The target is an ARID domain-containing protein from Mesangiospermae, and the sequence may represent a single domain of it.

Target sequence: MSSDNESTPSQATVEMMATSPAKIKEYPEPLASHEVVVKDSSVFWDTLRRFHSIMSTKFMIPVIGGKELDLHVLYVEVTRRGGYEKVVVEKKWREVGGVFRFSATTTSASFVLRKHYLNLLFHYEQVHLFTARGPLLHPIGLFFFLKPSSIDYF

Starting binder sequence: NMTPQEKEFKKLKKKFLKAIKKYDSFSPKVKKLAEKVKDILKFGEEDDIPLAIKELKKFLKLISQ

Folding the sequences together gives this model.
């Protein structure tokens, strides 16, 4: 009597199962080296758009004072200071904002830049500056004014 | 020892957090201001307390009309 295995799943079925991962998001491999993304703005923009596509997150370039925010400049200025966490710990967000030369009437420039960095660049930084892998990291300083019980309303 | 500014911020924040439990009942104008305050509370740091107070006062005044 043959003890042959029953039919195996089709190649398409196996590929569908492999492409339906667990609900936990994880960091992908870097799309380019940190040196290249800092030096070449076209590589930065291409990899940033691709990163948000891979992560299934929305990507829209913010507008401040009627002008698009230069996310490449923002990324370069934060990462040359050692990354988001160091900028927070060393209280350098005003210094980063100074590079953009916002008008004196633009209130909260550092707040706005920090918000956009957290939304658009924090995870990209973990991958491309720090080569982080595994489950997504949590930024420090998010919800600074809030107790954990209040966060659900946000 | 808490400064008067920090005391005022804490008081206004508490009123805001209570009020937004009824967020769905707000007009679009009130919702827009609530979202601005929520962003400040979510992403703000200590140096943003004066901005937070300003926007909290605007919000609370608007919902009292």
């Amino acid at each position: 009597m043959s003890s042959d295995n029953e039919s195996t799943p089709s190649q398409a079925t196996v590929e569908m199962m492999a492409t339906s991962p667990a609900k936990i998001k994880e960091y992908p491999e870097p799309l380019a080296s940190h040196e290249v993304v800092v030096k070449d703005s076209s590589v930065f923009w291409d990899t940033l758009r691709r990163f948000h596509s891979i992560m299934s997150t929305k990507f829209m370039i913010p507008v401040i004072g009627g002008k698009e925010l230069d996310l490449h400049v923002l990324y370069v200025e934060v990462t040359r200071r050692g990354g988001y966490e160091k900028v927070v710990v060393e209280k350098k967000w005003r210094e980063v904002g100074g590079v953009f030369r916002f008008s004196a009437t633009t209130t909260s420039a550092s707040f706005v830049l920090r918000k956009h960095y957290l939304n658009l660049l924090f995870h990209y930084e973990q991958v491309h500056l720090f080569t982080a892998r595994g489950p997504l990291l949590h930024p420090i300083g998010l919800f600074f004014f809030l107790k954990p019980s209040s966060i659900d309303y946000f | 020892n808490m400064t008067p500014q920090e005391k005022e911020f804490k008081k206004l924040k508490k009123k805001f957090l209570k009020a937004i439990k009824k967020y769905d009942s707000f007009s679009p104008k009130v919702k827009k201001l609530a979202e601005k305050v929520k962003d400040i509370l979510k992403f703000g740091e200590e140096d943003d307390i004066p901005l937070a107070i300003k926007e909290l006062k605007k919000f609370l005044k608007l919902i009292s009309q």

All structures and binding effects described here, however plausible, were computed rather than measured.

## Candidate 1: I20L, E45L, L51S

Together, I20L, E45L and L51S were computed to be unfavorable relative to the starting design, the initial reference. Binder loop residue E45 had formed a salt bridge with target R114, which leucine cannot make. I20 (helix 1) had only grazed target Y153, and L51 (helix 3) target S108 and F111. No reliable binding mode emerged, and the edits' effects could not be separated.

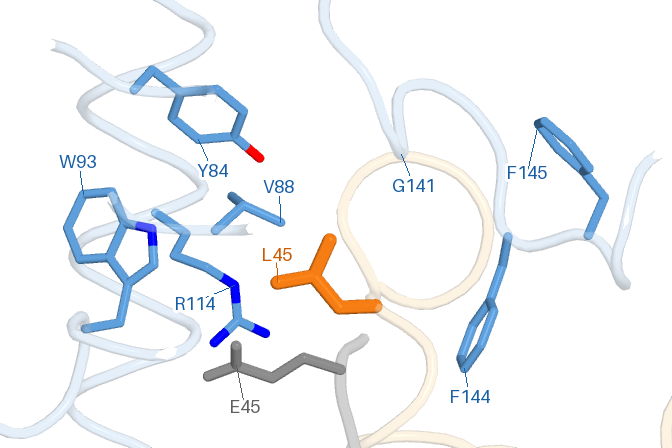
E45L near target V88, W93, R114 and F144, with the old side chain gray, the new one orange and target residues blue. Here and below, any dashes link polar atoms that lie close in one sampled model; only those that persist from model to model count as bonds in the text.

## Candidate 2: I20V, F43I, E46M

The combination of I20V, F43I and E46M came out far behind in the prediction, and the binder could not be placed with confidence. F43, on helix 2, had lain against target F111, K115, L118 and L142, and loop residue E46 against target F144. Losing the broad aromatic ring at 43 may have mattered, although that edit was not isolated.

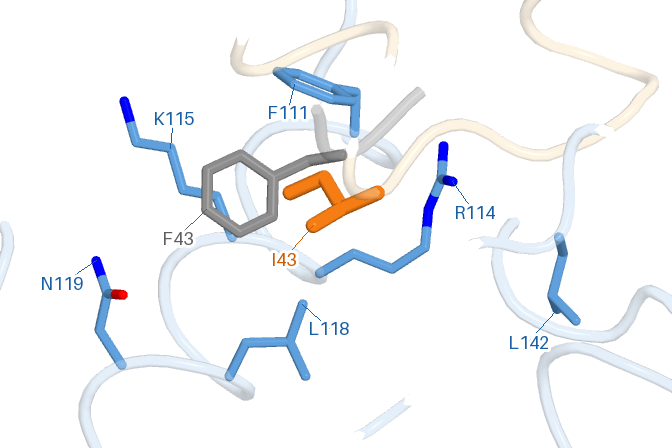
F43I beside target F111, K115, L118 and L142.

## Candidate 3: E45V

E45V alone was predicted to destabilize the complex. Valine touched target V88 and R114 but could not retain the salt bridge. The binder shifted, and its L17 and K38 left target F154 while its K21 left target Y153. A new hydrophobic contact apparently did not compensate for the missing carboxylate.

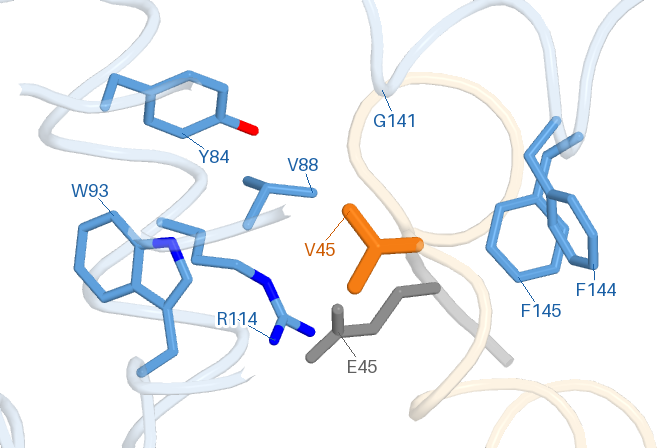
E45V among target V88, W93 and R114.

## Candidate 4: K42I

K42I, on helix 2, was computed to be favorable and became the reference. Lysine had contacted target L142 and F143, with a main-chain hydrogen bond to F143. Isoleucine gave up that bond and settled against target F143, L146 and P148, a nonpolar patch that probably suited it better than a charged residue. Elsewhere, binder I20 and Y23 replaced L17 and L41 against target F154, L17 reached target I151, and F43 lost target L142.

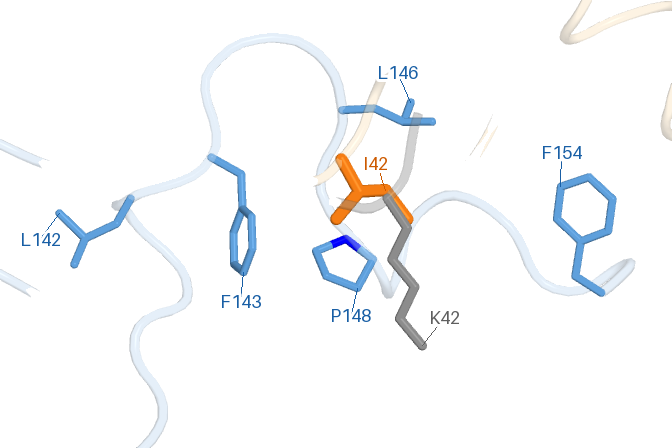
K42I with target L142, F143, L146 and P148.

## Candidate 5: D48E

D48E was predicted to destabilize the complex strongly, leaving no dependable model of it. On helix 3, D48 had made only marginal contact with target T107, S110 and F111. The edit preserved the charge and added a methylene group. The longer side chain may have fitted poorly, but such faint contacts did not explain so large an effect.

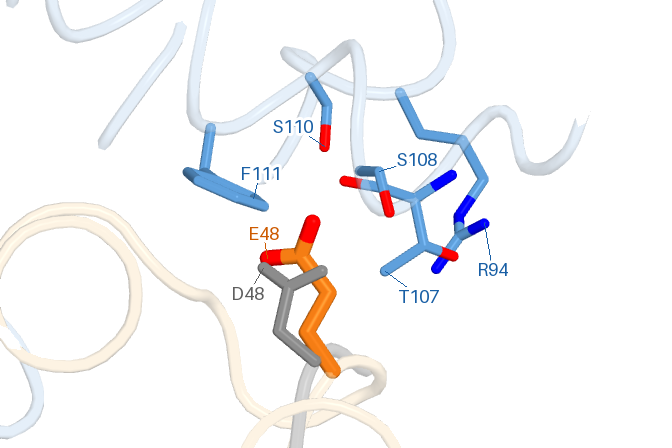
D48E laid onto the earlier design's pose, near target R94, T107, S110 and F111.

## Candidate 6: I40K, L41V, I42L

Three adjacent edits on helix 2, I40K, L41V and I42L, fell far behind the reference in the prediction. I40 had rested on target F111, L41 on target F145 and L146, and I42 on target F143, L146 and P148. L41 had also shared a backbone hydrogen bond with L146. Adding a charge while reshaping the neighboring side chains plausibly disrupted this hydrophobic stretch, but the new arrangement was too uncertain to interpret.

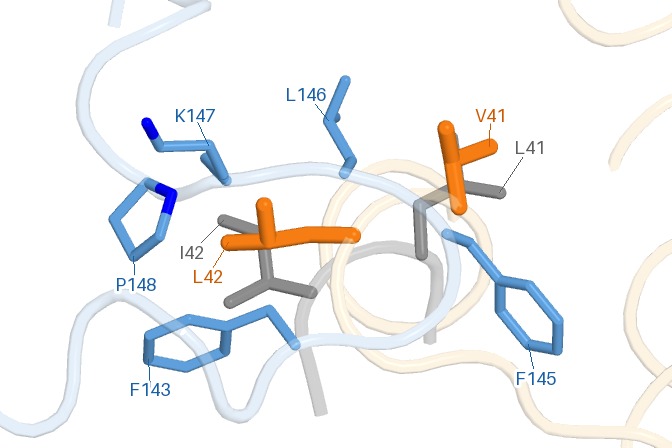
I42L and L41V laid onto the earlier design's pose, beside target F143, F145, L146 and P148.

## Candidate 7: L51F

On its own, L51F was computed to be highly unfavorable. Phenylalanine met the same target residues as leucine, S108 and F111. Farther away, binder L41 lost its backbone bond to target L146, I42 left P148 and L17 left I151, although I42 gained a backbone bond to F143 and F43 regained L142. In this background, the ring may have been accommodated at the expense of packing elsewhere.

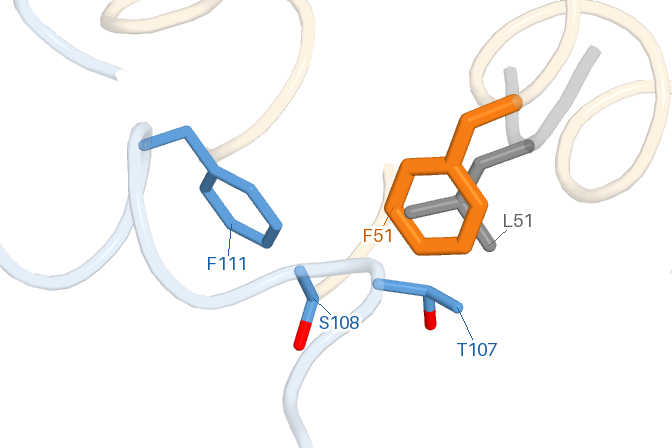
L51F next to target T107, S108 and F111.

## Candidate 8: I40V

The I40V candidate came out behind in the prediction. Valine still touched target F111, and binder E45 recovered a salt bridge with target R114, but binder L17 lost target I151. With one carbon fewer, valine probably covered the F111 ring less well.

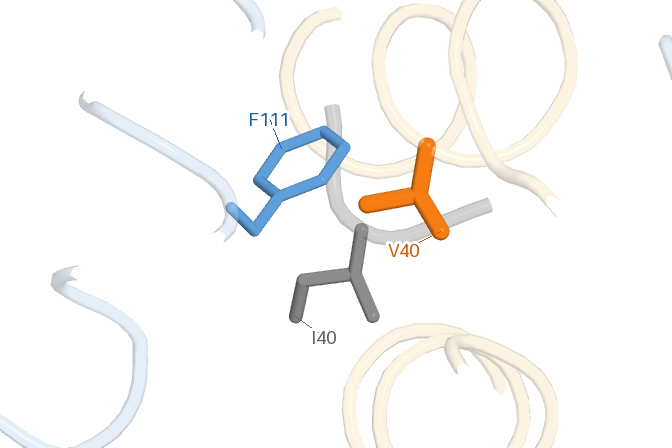
I40V against target F111.

## Candidate 9: E35N, D47A, L51F

E35N, D47A and L51F were jointly predicted to stabilize the complex, and all three were carried forward. On helix 2, N35 only brushed target F154, against which E35 had packed. On helix 3, A47 stayed against target R94 without the aspartate's salt bridge, and F51 lay on target T107 and F111, where leucine had met S108 and F111. Binder E45 gained a hydrogen bond to the R94 backbone, while L17 lost target I151.

Because L51F alone had fared badly, its effect appeared to depend on the accompanying edits. The smaller residue at 47 may have let helix 3 sit differently, but no single edit could be credited.

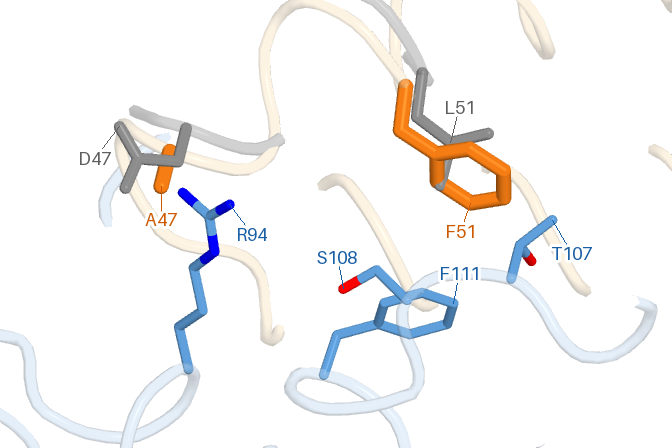
L51F and D47A with target R94, T107, S108 and F111.

## Candidate 10: K21G, I40F, F51H

The set K21G, I40F and F51H was computed to be very unfavorable. Glycine, which also tends to weaken helices, removed the contact of K21 (helix 1) with target Y153. F40 reached target F145 as well as F111, and H51 traded target T107 and F111 for packing and a hydrogen bond at S108. Binder Y23 and K38 lost target F154 and I151, respectively, and the L41 backbone bond disappeared. The new contacts seemingly did not offset these dispersed losses.

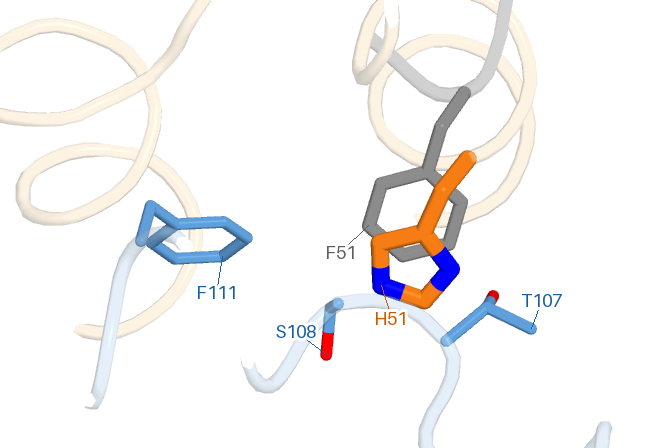
F51H near target T107, S108 and F111.

## Candidate 11: I40E, E45R, F51D

With I40E, E45R and F51D, the design came out far behind in the prediction and had no well-defined position on the target. In the reference, E45 lay against target K91 and W93 and hydrogen-bonded to the backbone of K92, W93 and R94. Arginine reversed the charge beside this basic segment, while the other edits put acids in place of hydrophobic partners of target F111. Any of these could have contributed.

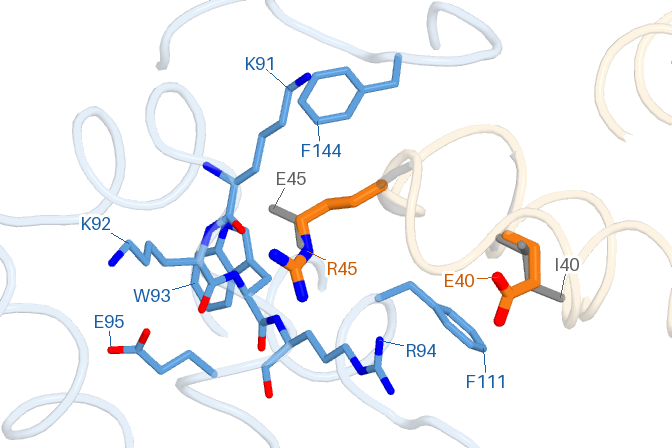
E45R and I40E laid onto the earlier design's pose, with target K91, K92, W93, R94 and F111.

## Candidate 12: F51W

A large destabilization of the complex was predicted for F51W. Tryptophan kept target F111 but contacted S108 instead of T107. Binder I42 and F43 gained backbone bonds to target F143 and R114, yet L41 lost its bond to L146, D39 left F111 and K38 left I151. The pattern partly resembled candidate 7, suggesting that bulk at 51 could disturb the seating of helix 2.

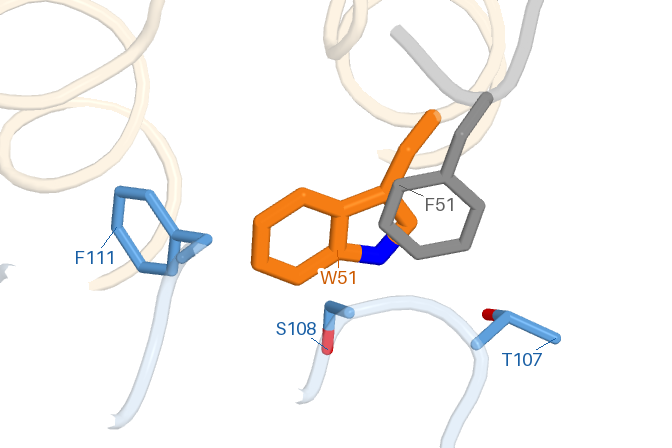
F51W beside target T107, S108 and F111.

## Candidate 13: E45A

E45A was computed to be strongly unfavorable, and no trustworthy complex was obtained. Alanine lacks both the reach to pack against target K91 and W93 and a carboxylate to accept hydrogen bonds from the K92–R94 backbone. As with E45V, the result pointed to a need for the glutamate's polar end.

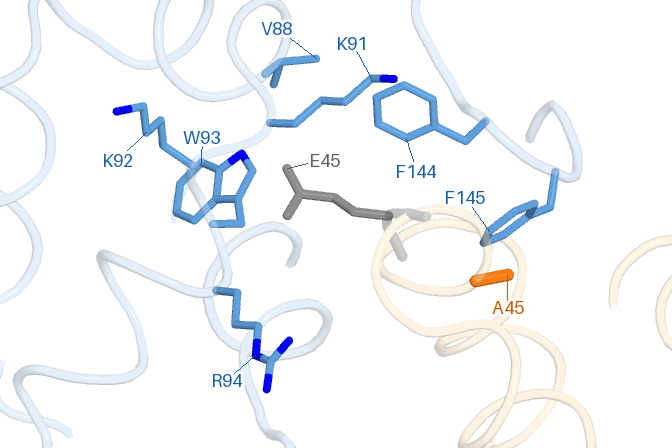
E45A laid onto the earlier design's pose, near target K91, K92, W93 and R94.

## Candidate 14: F43M

The prediction placed F43M well behind the reference. Phenylalanine had contacted target F111, R114, K115 and F143. Methionine retained F111 and K115, added L118 and made a backbone bond to R114, but lost F143. Binder D39 also left target K115, E45 left K91, and I42 exchanged L146 for I151. A flexible chain probably substituted poorly for a flat ring among these aromatic and long basic side chains.

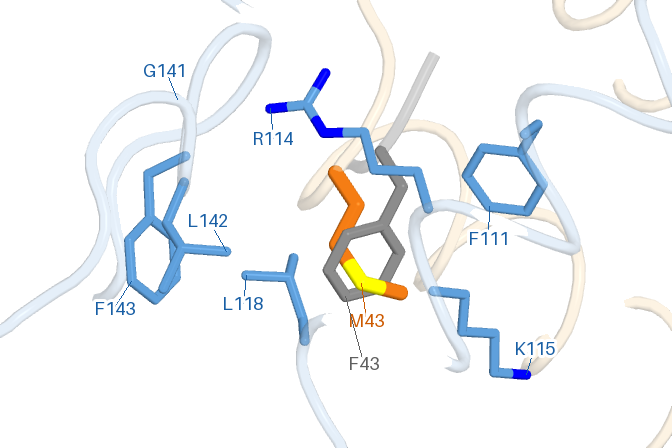
F43M among target F111, R114, K115, L118 and F143.

## Candidate 15: L41I

L41I was predicted to destabilize the complex. Leucine had packed against target F145 and L146 and bonded to the L146 backbone, whereas isoleucine held no persistent target contact. Binder Y23, K38 and I42 also lost target F154, I151 and F143, respectively. Since the two residues are isomers, branching closer to the backbone was the likely problem.

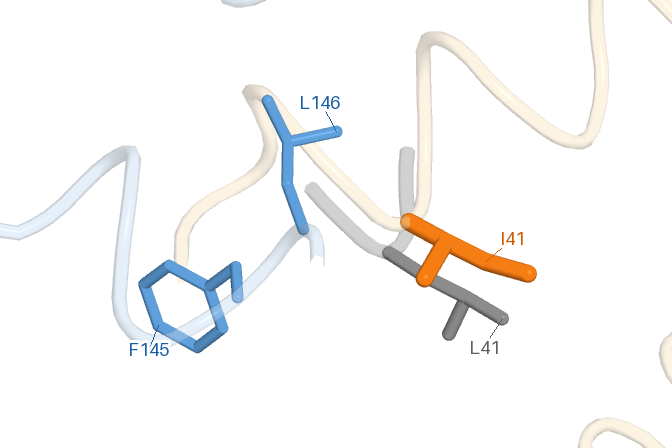
L41I with target F145 and L146.

## Candidate 16: K13E

On helix 1, K13E was computed to be unfavorable. Lysine had hydrogen-bonded to the backbone of target F145, while glutamate scarcely reached F145 and L146. Binder E45 also lost its bond to the target R94 backbone. A carboxylate cannot replace an amine as donor to a backbone carbonyl, which may account for the result.

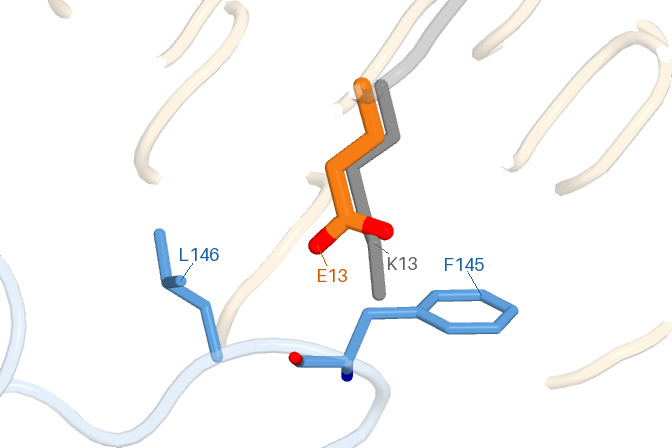
K13E near target F145 and L146.

## Candidate 17: I49K

I49K, on helix 3, came out ahead in the prediction and became the reference. Lysine remained against target F145, presumably through its aliphatic stem. Binder I42 lost target L146 and E46 lost a salt bridge with target K91, so the contacts did not explain the gain.

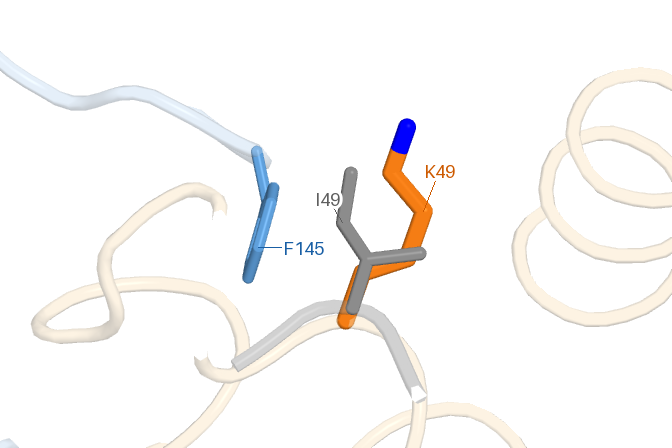
I49K against target F145.

## Candidate 18: L41I

Tried in the background containing K49, L41I was again computed to be unfavorable. Isoleucine lost leucine's contacts with target F145 and L146, and the binder moved. Binder F9 and K13 disengaged from F145 and L17 from L146, although I42 picked up F145 and F43 made a backbone bond to target R114. The repeat supported a shape preference for leucine.

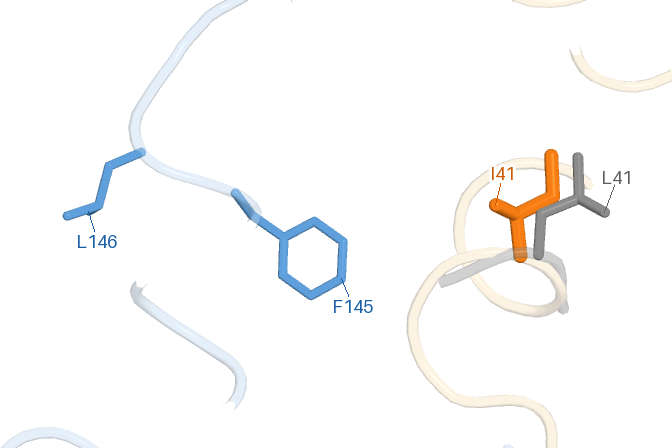
L41I beside target F145 and L146.

## Resulting design and target preferences

Candidate 17 was the best overall, carrying E35N, K42I, D47A, I49K and L51F. It came out far ahead of the starting design in the prediction, with a confidently modelled interface.

Final binder sequence: NMTPQEKEFKKLKKKFLKAIKKYDSFSPKVKKLANKVKDILIFGEEADKPFAIKELKKFLKLISQ

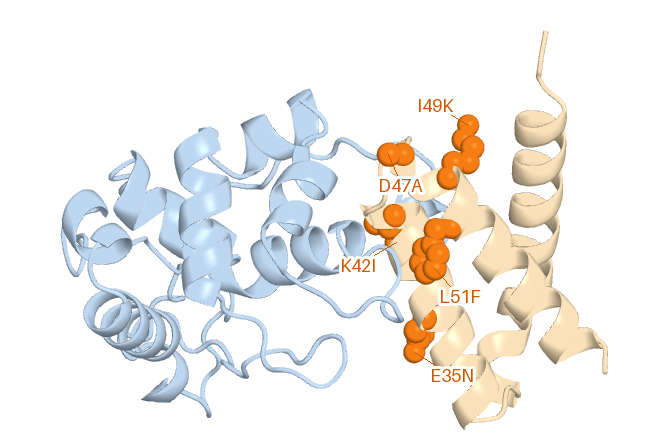
The final complex, with the target pale blue, the binder pale orange and side chains differing from the start shown as orange spheres.

The predictions favored a closely fitted hydrophobic stretch on binder helix 2: I40 against target F111, L41 against F145 and L146, I42 against F143 and P148, and an aromatic F43 against F111, R114, K115 and L118. Even conservative substitutions at 40, 41 and 43 were disfavored. Binder F16, L17, I20, K21, Y23 and K38 extended the modelled interface over target I151, Y153 and F154, although none was edited alone.

Among polar positions, the predictions favored a donor at binder 13 for the target F145 backbone, glutamate at 45 for the K92–W93 backbone, and the short aspartate at 48, which in the final model bonded to target R94 and S108. Lysine was preferred to isoleucine at 49, and phenylalanine at 51 was favored only in company with N35 and A47. The changes to avoid, by these predictions, were removing the acid at 45, lengthening it at 48, reversing the charge at 13, enlarging 51 to tryptophan, and adding charges within the hydrophobic stretch, though such additions were tested only in combinations.